A protein surface that mixes oily patches with charged side chains poses a double problem: a binder has to cover the patches closely while leaving each charge either a partner or access to water. The target here, a HEAT repeat domain-containing protein from Streptomyces, presented such a surface to a 73-residue minibinder. Nothing was measured experimentally, and all structures and binding effects are computational predictions.

Target sequence: MPLPDIFETRQATALRDALVAGDLEQAKKIEDHLLAEAATSPEDRELLADQLRASMLFRAYVDASGAGDTAMAALLQNLLTSLCSPRTVQTTVMSGLLYAGVQQGALPAADHDRLSEWMSGADVGEEMRARLASIKRTP

Starting binder: SQLRKFLRKYLEKFIQLINDLLEIHEAGGSSEEAQAKMQKGFDELERNLFIFIALMRARARGEDSDDDIDNIF

In silico complex, binder last:
């Protein structure tokens, strides 16, 4: 099985930096270069690019949130919304809300309700839904 | 397709990470323990994504055409 080599590693670093900086033209160039051979159809390429953007922006969001950088976290949420498909944004944002609730023990009512609605429609199982209920819902 | 199969497994692993973090919280684990688990889990997910990209690129070049998505995870 092939492993990421120096090419993929360099592209990953460059793409993450471009996305976090909001340099969308450069991010597009890097995605095109990285994925030129990885997908057999334009549709598959877009799905893979979509997941790449979400993964890197979400990683940055988690890092900013952990550091208490609320301005950066807000910027990264906006980038996720503008750069990723609605389905990918929903999955990523809802997963981020669950993570924040785990870390804080509580979620604002609006966020808790959105997460609860998402979980009722997603294939996450009864155990995960019970764990959401243990996160305090604050008005 | 291989991409769809990969993305399904990727999401499953992401959800398992969230379950693990909830278990740490419910057991009274420290925020440092939760942060360490989160960092390790997210590093593994990112690695899995780039291994998949490398696999697809190698397949496109006619190199190793054996595709064992399960070995990525």
């Amino acid at each position: 099985m092939p492993l990421p080599d120096i090419f993929e590693t360099r592209q990953a670093t460059a793409l993450r930096d471009a996305l976090v900086a909001g340099d969308l033209e450069q991010a597009k160039k890097i995605e095109d270069h990285l994925l030129a051979e990885a997908a057999t159809s334009p549709e598959d390429r877009e799905l893979l690019a979509d997941q790449l953007r979400a993964s890197m922006l979400f990683r940055a969001y988690v890092d900013a949130s952990g550091a208490g950088d609320t301005a950066m976290a807000a910027l990264l949420q906006n980038l996720l919304t503008s750069l990723c498909s609605p389905r990918t944004v929903q999955t990523t944002v809802m997963s981020g809300l669950l993570y924040a609730g785990v870390q804080q023990g509580a979620l604002p009512a609006a966020d808790h309700d959105r997460l609860s609605e998402w979980m009722s429609g997603a294939d996450v199982g009864e155990e995960m839904r019970a764990r959401l209920a243990s996160i305090k819902r604050t008005p | 397709s291989q991409l769809r199969k990969f993305l399904r497994k990727y999401l499953e692993k992401f959800i398992q990470l969230i379950n693990d973090l909830l278990e740490i919280h419910e057991a009274g684990g420290s925020s440092e323990e939760a942060q360490a688990k989160m960092q390790k889990g997210f590093d593994e997910l990112e690695r899995n994504l780039f291994i998949f990209i490398a696999l697809m690129r190698a397949r496109a070049r006619g190199e190793d055409s054996d595709d064992d998505i399960d070995n990525i995870f």

The starting binder, which met the target with two helices, served as the first working design. Every change below was made in the binder, and the residues named as its contact partners belong to the target.

The first variant changed alanine 60, which rested against target Glu37, to isoleucine. Carrying this change, the binder was probably far weaker than the working design. It could not be placed reliably on the target, perhaps because a branched side chain needed more room than this spot offered.

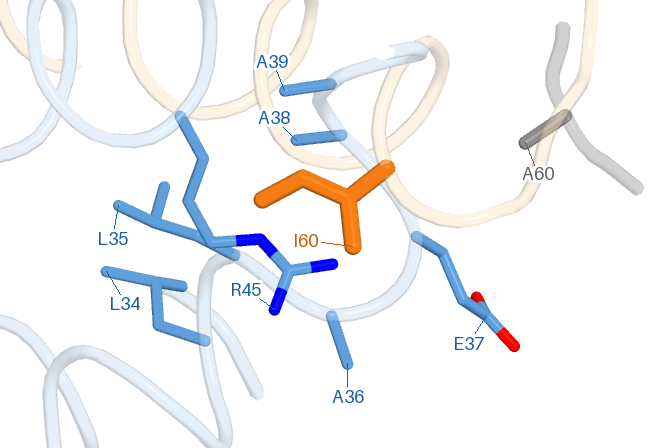
Alanine 60 to isoleucine near target Glu37, Ala38 and Ala39, with the old side chain gray, the new one orange and target residues blue. Only one of the repeated predictions is pictured each time, with dashes for its possible hydrogen bonds; the discussion ignores those that don't recur across predictions.

Next came leucine 7 to asparagine and aspartate 43 to glutamine. Leu7 had lain against Gln51, and Asp43 had formed a salt bridge with Arg59. The predicted binding outlook was strongly negative. No dependable complex emerged, and the loss of either the nonpolar contact or the charge pair could have been responsible.

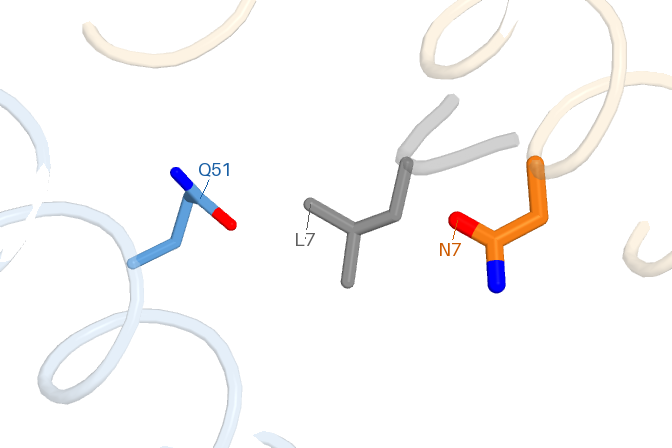
Leucine 7 to asparagine beside target Gln51.

Asparagine 19 to arginine was paired with leucine 21 to proline. Asn19 had grazed Met128 and Arg131, while Leu21 had leaned on Tyr99. With both introduced, the prediction was looser binding. Arg19 made a salt bridge with Glu127, but Pro21 kept no lasting contact. Proline lacks the backbone hydrogen a helix needs, which may have outweighed the new pairing.

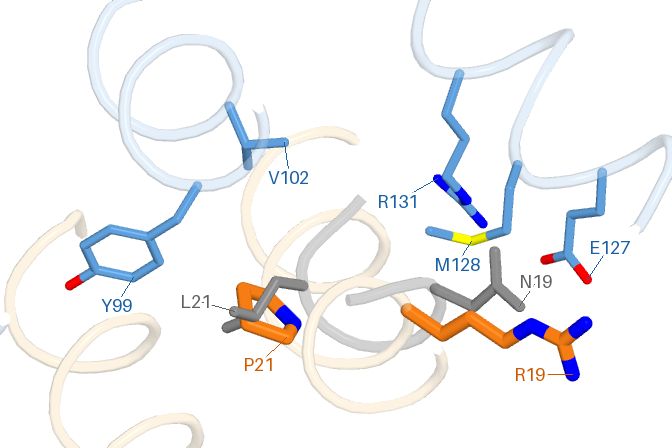
Asparagine 19 to arginine and leucine 21 to proline, with target Tyr99, Glu127, Met128 and Arg131.

Another variant combined alanine 34 to serine, at the edge of target Gln103, with arginine 61 to tryptophan, where the arginine had paired with Glu37. So altered, the binder was expected to be much weaker. Its placement became uncertain, possibly because a bulky ring had replaced a complementary charge.

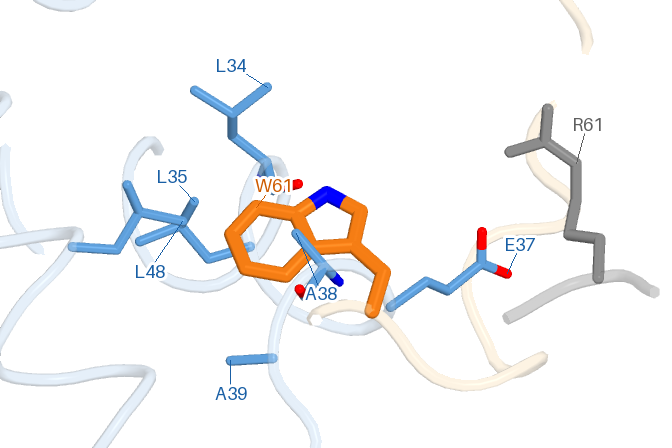
Arginine 61 to tryptophan near target Glu37 and Ala38.

Phenylalanine 42, seated against Phe58 and Arg59, was changed to leucine. The computed outlook for binding was strongly positive, and this became the working design. Leu42 kept both partners and reached Val62, while binder Met38 gained contact with Phe58. The smaller side chain probably let the helices fit together more comfortably.

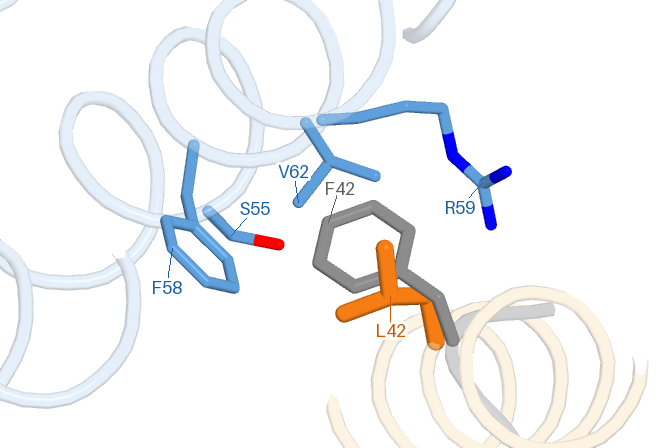
Phenylalanine 42 to leucine among target Phe58, Arg59 and Val62.

Leucine 49, which lay against target Leu52, was changed to proline. With it introduced, modelled binding was far looser. No trustworthy arrangement was found, as might follow from removing a hydrophobic contact and disrupting the second helix at once.

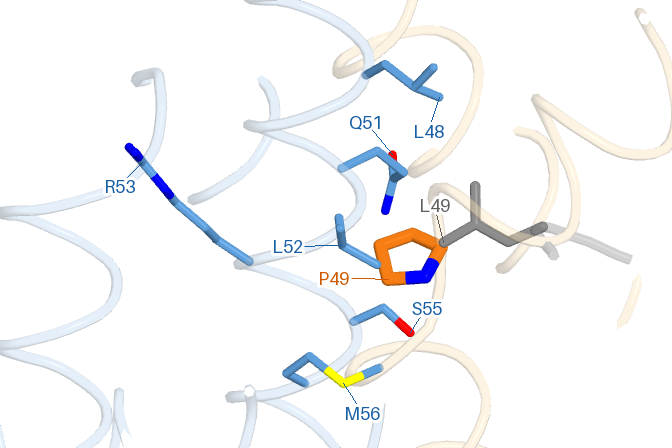
Leucine 49 to proline near target Gln51 and Leu52.

Glutamate 23 to isoleucine came with isoleucine 72 to glutamate. Glu23 had formed a salt bridge with Arg131, and Ile72, in the binder's tail, had touched Met1. Carrying both, the binder was probably much weaker. It had no clear position on the target, so the two swaps between charged and oily side chains could not be weighed separately.

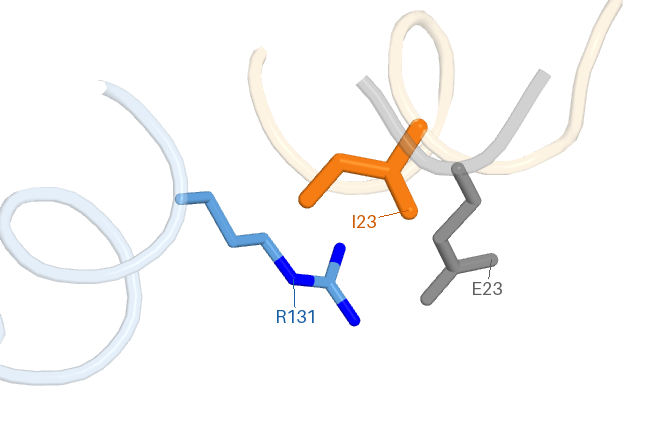
Glutamate 23 to isoleucine beside target Arg131.

The next variant made two changes, arginine 4 to lysine and leucine 42 to phenylalanine. Arg4 had skimmed Leu47, and Leu42 had met Phe58, Arg59 and Val62. The predicted outlook was sharply negative. Lys4 held no steady contact, and Phe42 touched the same residues as leucine had. The contacts alone did not explain the drop, though it agreed with the earlier preference for leucine.

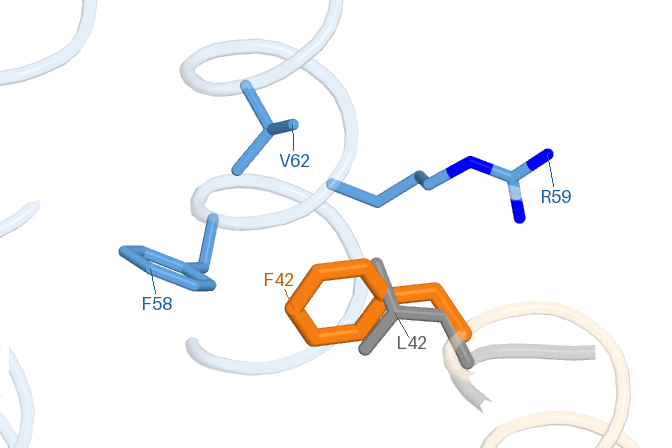
Leucine 42 to phenylalanine among target Phe58, Arg59 and Val62.

Glutamate 26 to proline was joined by isoleucine 72 to histidine. Glu26 had brushed Arg131 and Ser134, and Ile72 had rested on Met1. When both were introduced, computed binding loosened greatly. The complex could not be modelled with confidence; a disturbed first helix or a more polar tail might have been the cause.

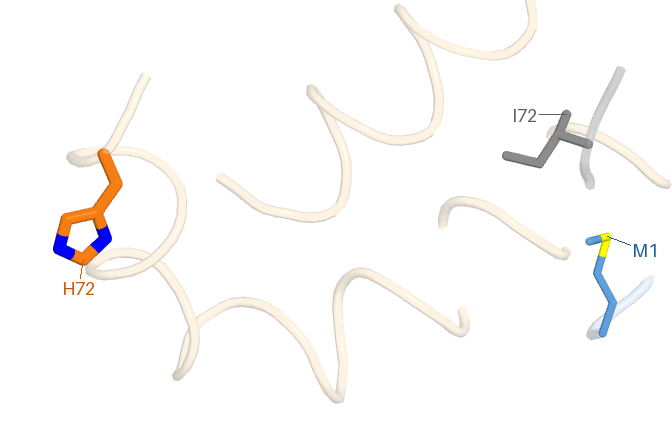
Isoleucine 72 to histidine beside target Met1.

Arginine 47 to leucine, at a position without a regular partner, accompanied methionine 56 to histidine, where the methionine had covered Ala38. With this pair, the binder was predicted to be far weaker. No reliable placement resulted. Histidine may have been a poor substitute for a flexible nonpolar chain, although neither change was tested alone.

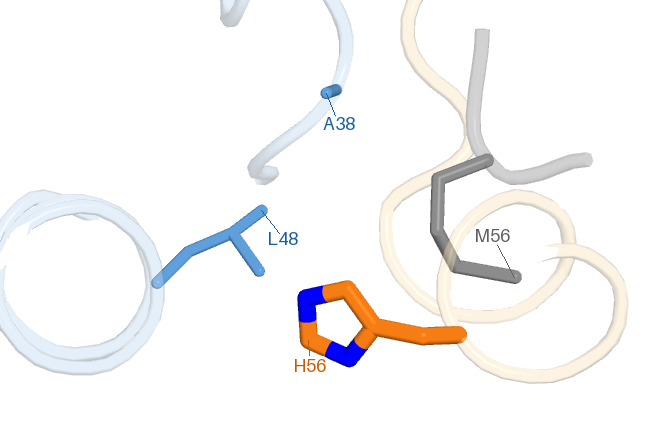
Methionine 56 to histidine near target Ala38 and Leu48.

Then came alanine 34 to phenylalanine and isoleucine 72 to methionine. Ala34 had only just reached Tyr99 and Val102, while Ile72 had contacted Met1. The modelled outlook was strongly negative. Phe34 pressed against Tyr99 and Val102, but Met72 left the target and binder Ile18 lost Met128. Added contact in one place may have cost fit elsewhere.

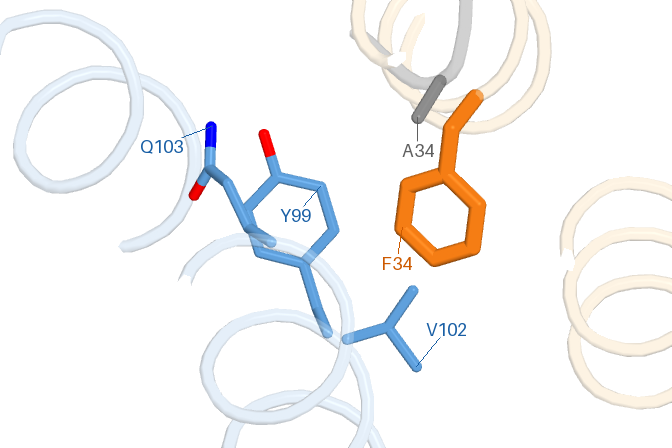
Alanine 34 to phenylalanine near target Tyr99, Val102 and Gln103.

Alanine 34 to isoleucine was combined with glutamine 35 to aspartate. Both old residues had lightly touched Tyr99, with Ala34 also near Val102 and Gln35 near Gln103. Introducing them gave tighter predicted binding, and both were carried forward. Ile34 met Val102, Asp35 hydrogen-bonded to Tyr99 and Gln103, and binder His25 bonded to the backbone of Val102. Together they probably secured a loosely held edge.

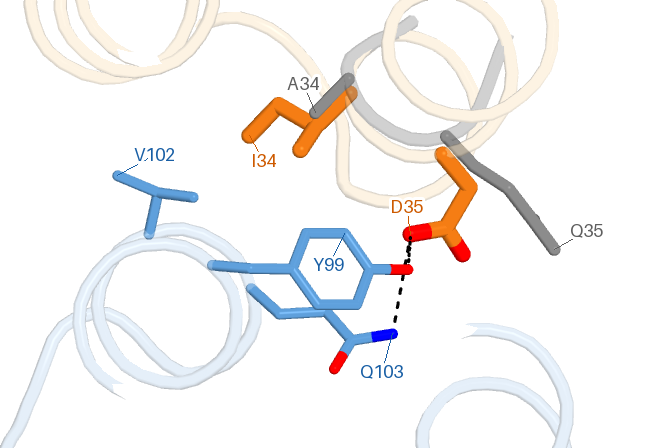
Alanine 34 to isoleucine and glutamine 35 to aspartate, with target Tyr99, Val102 and Gln103.

Leucine 21, by now only grazing Tyr99 and Val102, was changed to alanine. Carrying it, the binder was probably weaker than the working design. Ala21 made no stable contact, and binder Ile15, Ile18 and His25 lost their respective links to Val124, Ser95 and Val102. The leucine may have helped hold its neighbours in position.

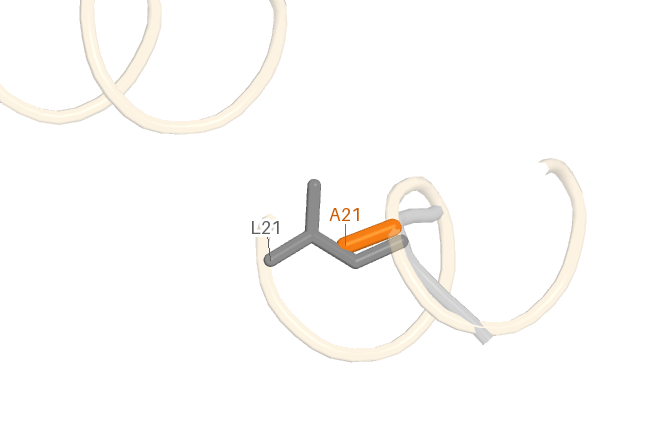
Leucine 21 to alanine, with no target residue near enough to be drawn.

Leucine 11 to arginine was tried with aspartate 35 to leucine. Leu11 had scarcely reached Thr91, and Asp35 had hydrogen-bonded to Tyr99 and Gln103. The predicted outlook was positive, and this variant became the working design. Arg11 lay against Thr91 and Leu35 against Gly66, while binder Phe14, Ile15 and Leu22 gained contacts with Thr92, Thr91 and Tyr99, respectively. Some contacts were lost, but the new packing apparently compensated; neither change could be credited alone.

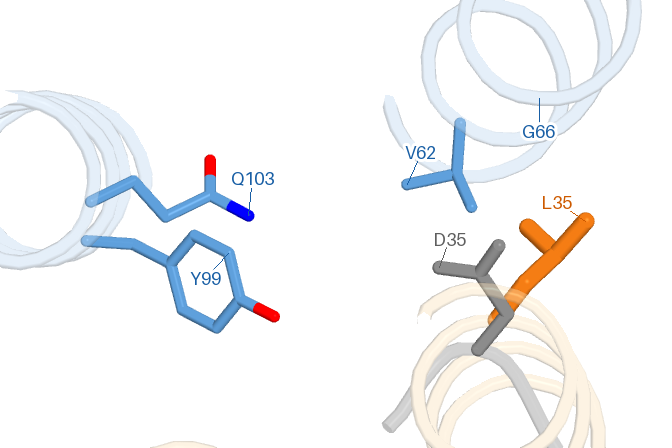
Aspartate 35 to leucine among target Gly66, Tyr99 and Gln103.

Leucine 42, still against Phe58, Arg59 and Val62, was changed to tyrosine. With tyrosine introduced, expected binding was far looser. The binder shifted, Tyr42 lacked the Arg59 contact, and binder Ile15 lost Thr91 and Met128. As with phenylalanine, an aromatic ring seemed too bulky here.

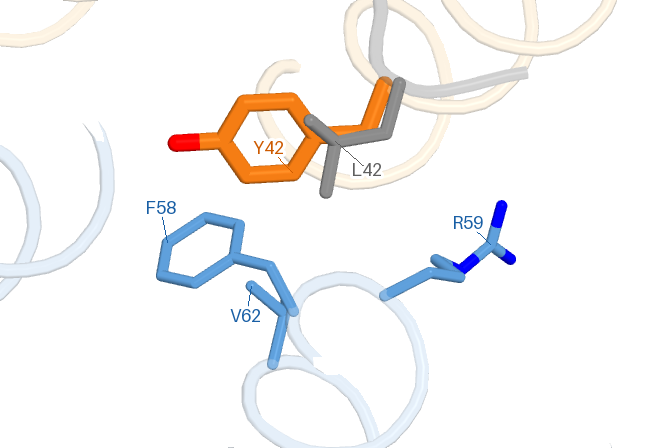
Leucine 42 to tyrosine among target Phe58, Arg59 and Val62.

Asparagine 19 to phenylalanine came with glutamine 39 to lysine. Asn19 had touched Met128 and hydrogen-bonded to Arg131; Gln39 had touched Arg59 and hydrogen-bonded to Asp63. Bearing both, the binder was predicted to be weaker. Phe19 spread over Glu127, Met128 and Arg131, and Lys39 paired with Asp63, but binder Ile18 lost Met128. The ring may have crowded its neighbour, or the lysine may have sat poorly beside the positive Arg59.

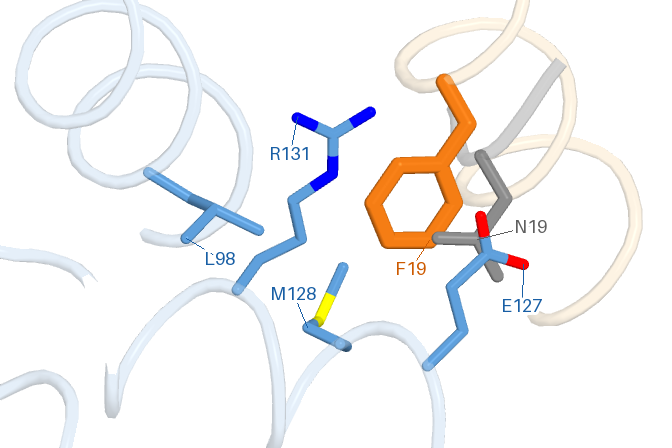
Asparagine 19 to phenylalanine near target Glu127, Met128 and Arg131.

Leucine 22 to glutamine was paired with glutamate 46 to glutamine. Leu22 had nestled among Leu98, Tyr99, Val102 and Arg131, and Glu46 had formed a salt bridge with Arg16. The computed outlook was strongly negative. The binder moved, Gln22 had no steady partner, and Gln46 instead touched Met56 and hydrogen-bonded to Arg59. Removing a hydrophobic anchor and a charge pair together plausibly let it slip.

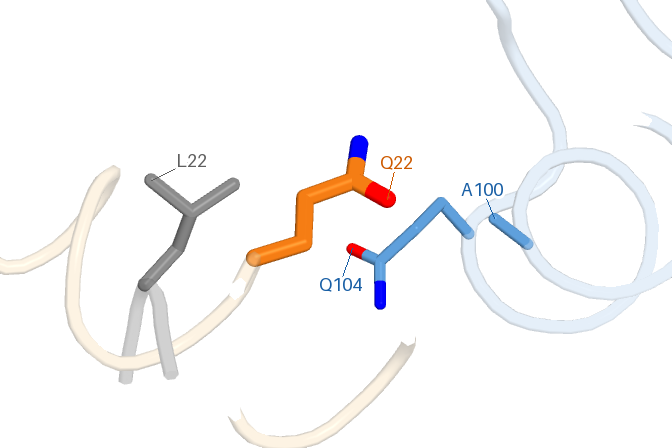
Leucine 22 to glutamine, with target Ala100 and Gln104.

The best design overall carried leucine 11 to arginine, alanine 34 to isoleucine, glutamine 35 to leucine and phenylalanine 42 to leucine. It was predicted to bind far better than the start, with a confidently modelled interface.

Final binder: SQLRKFLRKYREKFIQLINDLLEIHEAGGSSEEILAKMQKGLDELERNLFIFIALMRARARGEDSDDDIDNIF

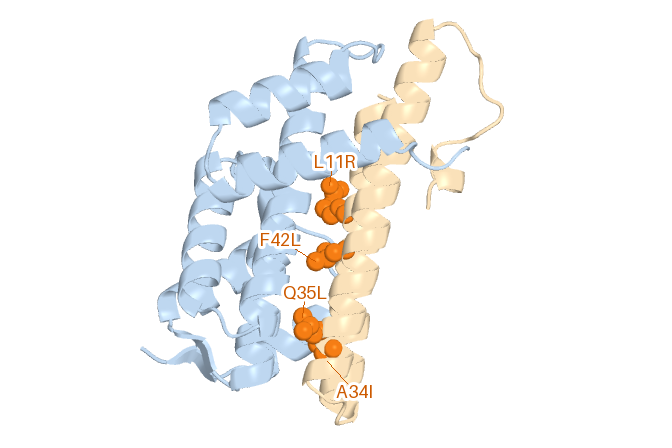
The final complex, with the target pale blue, the binder pale orange and side chains that differ from the start as orange spheres.

The predictions favored a long hydrophobic face on two unbroken helices. Binder Phe14, Ile15, Ile18 and Leu22 covered the region around target Thr91, Tyr99 and Met128, while binder Leu49, Phe50 and Ile53 covered target Leu34, Leu48 and Leu52. The clearest preference was for leucine over an aromatic ring at binder position 42, followed by a small residue at 60 and a supporting leucine at 21. Binder Arg11, Ile34 and Leu35 were favored only as parts of paired changes.

Around that face, the best model matched binder Glu26, Asp43, Glu46 and Arg57 with target Arg131, Arg59, Arg16 and Glu8, respectively, and kept hydrogen-bonding amides at binder positions 19 and 39. The predictions argued against prolines in the helices and, less certainly because those changes came in pairs, against large rings at 19, 34 or 61, polar replacements for Leu7 or Leu22, and removal of the binder's paired charges.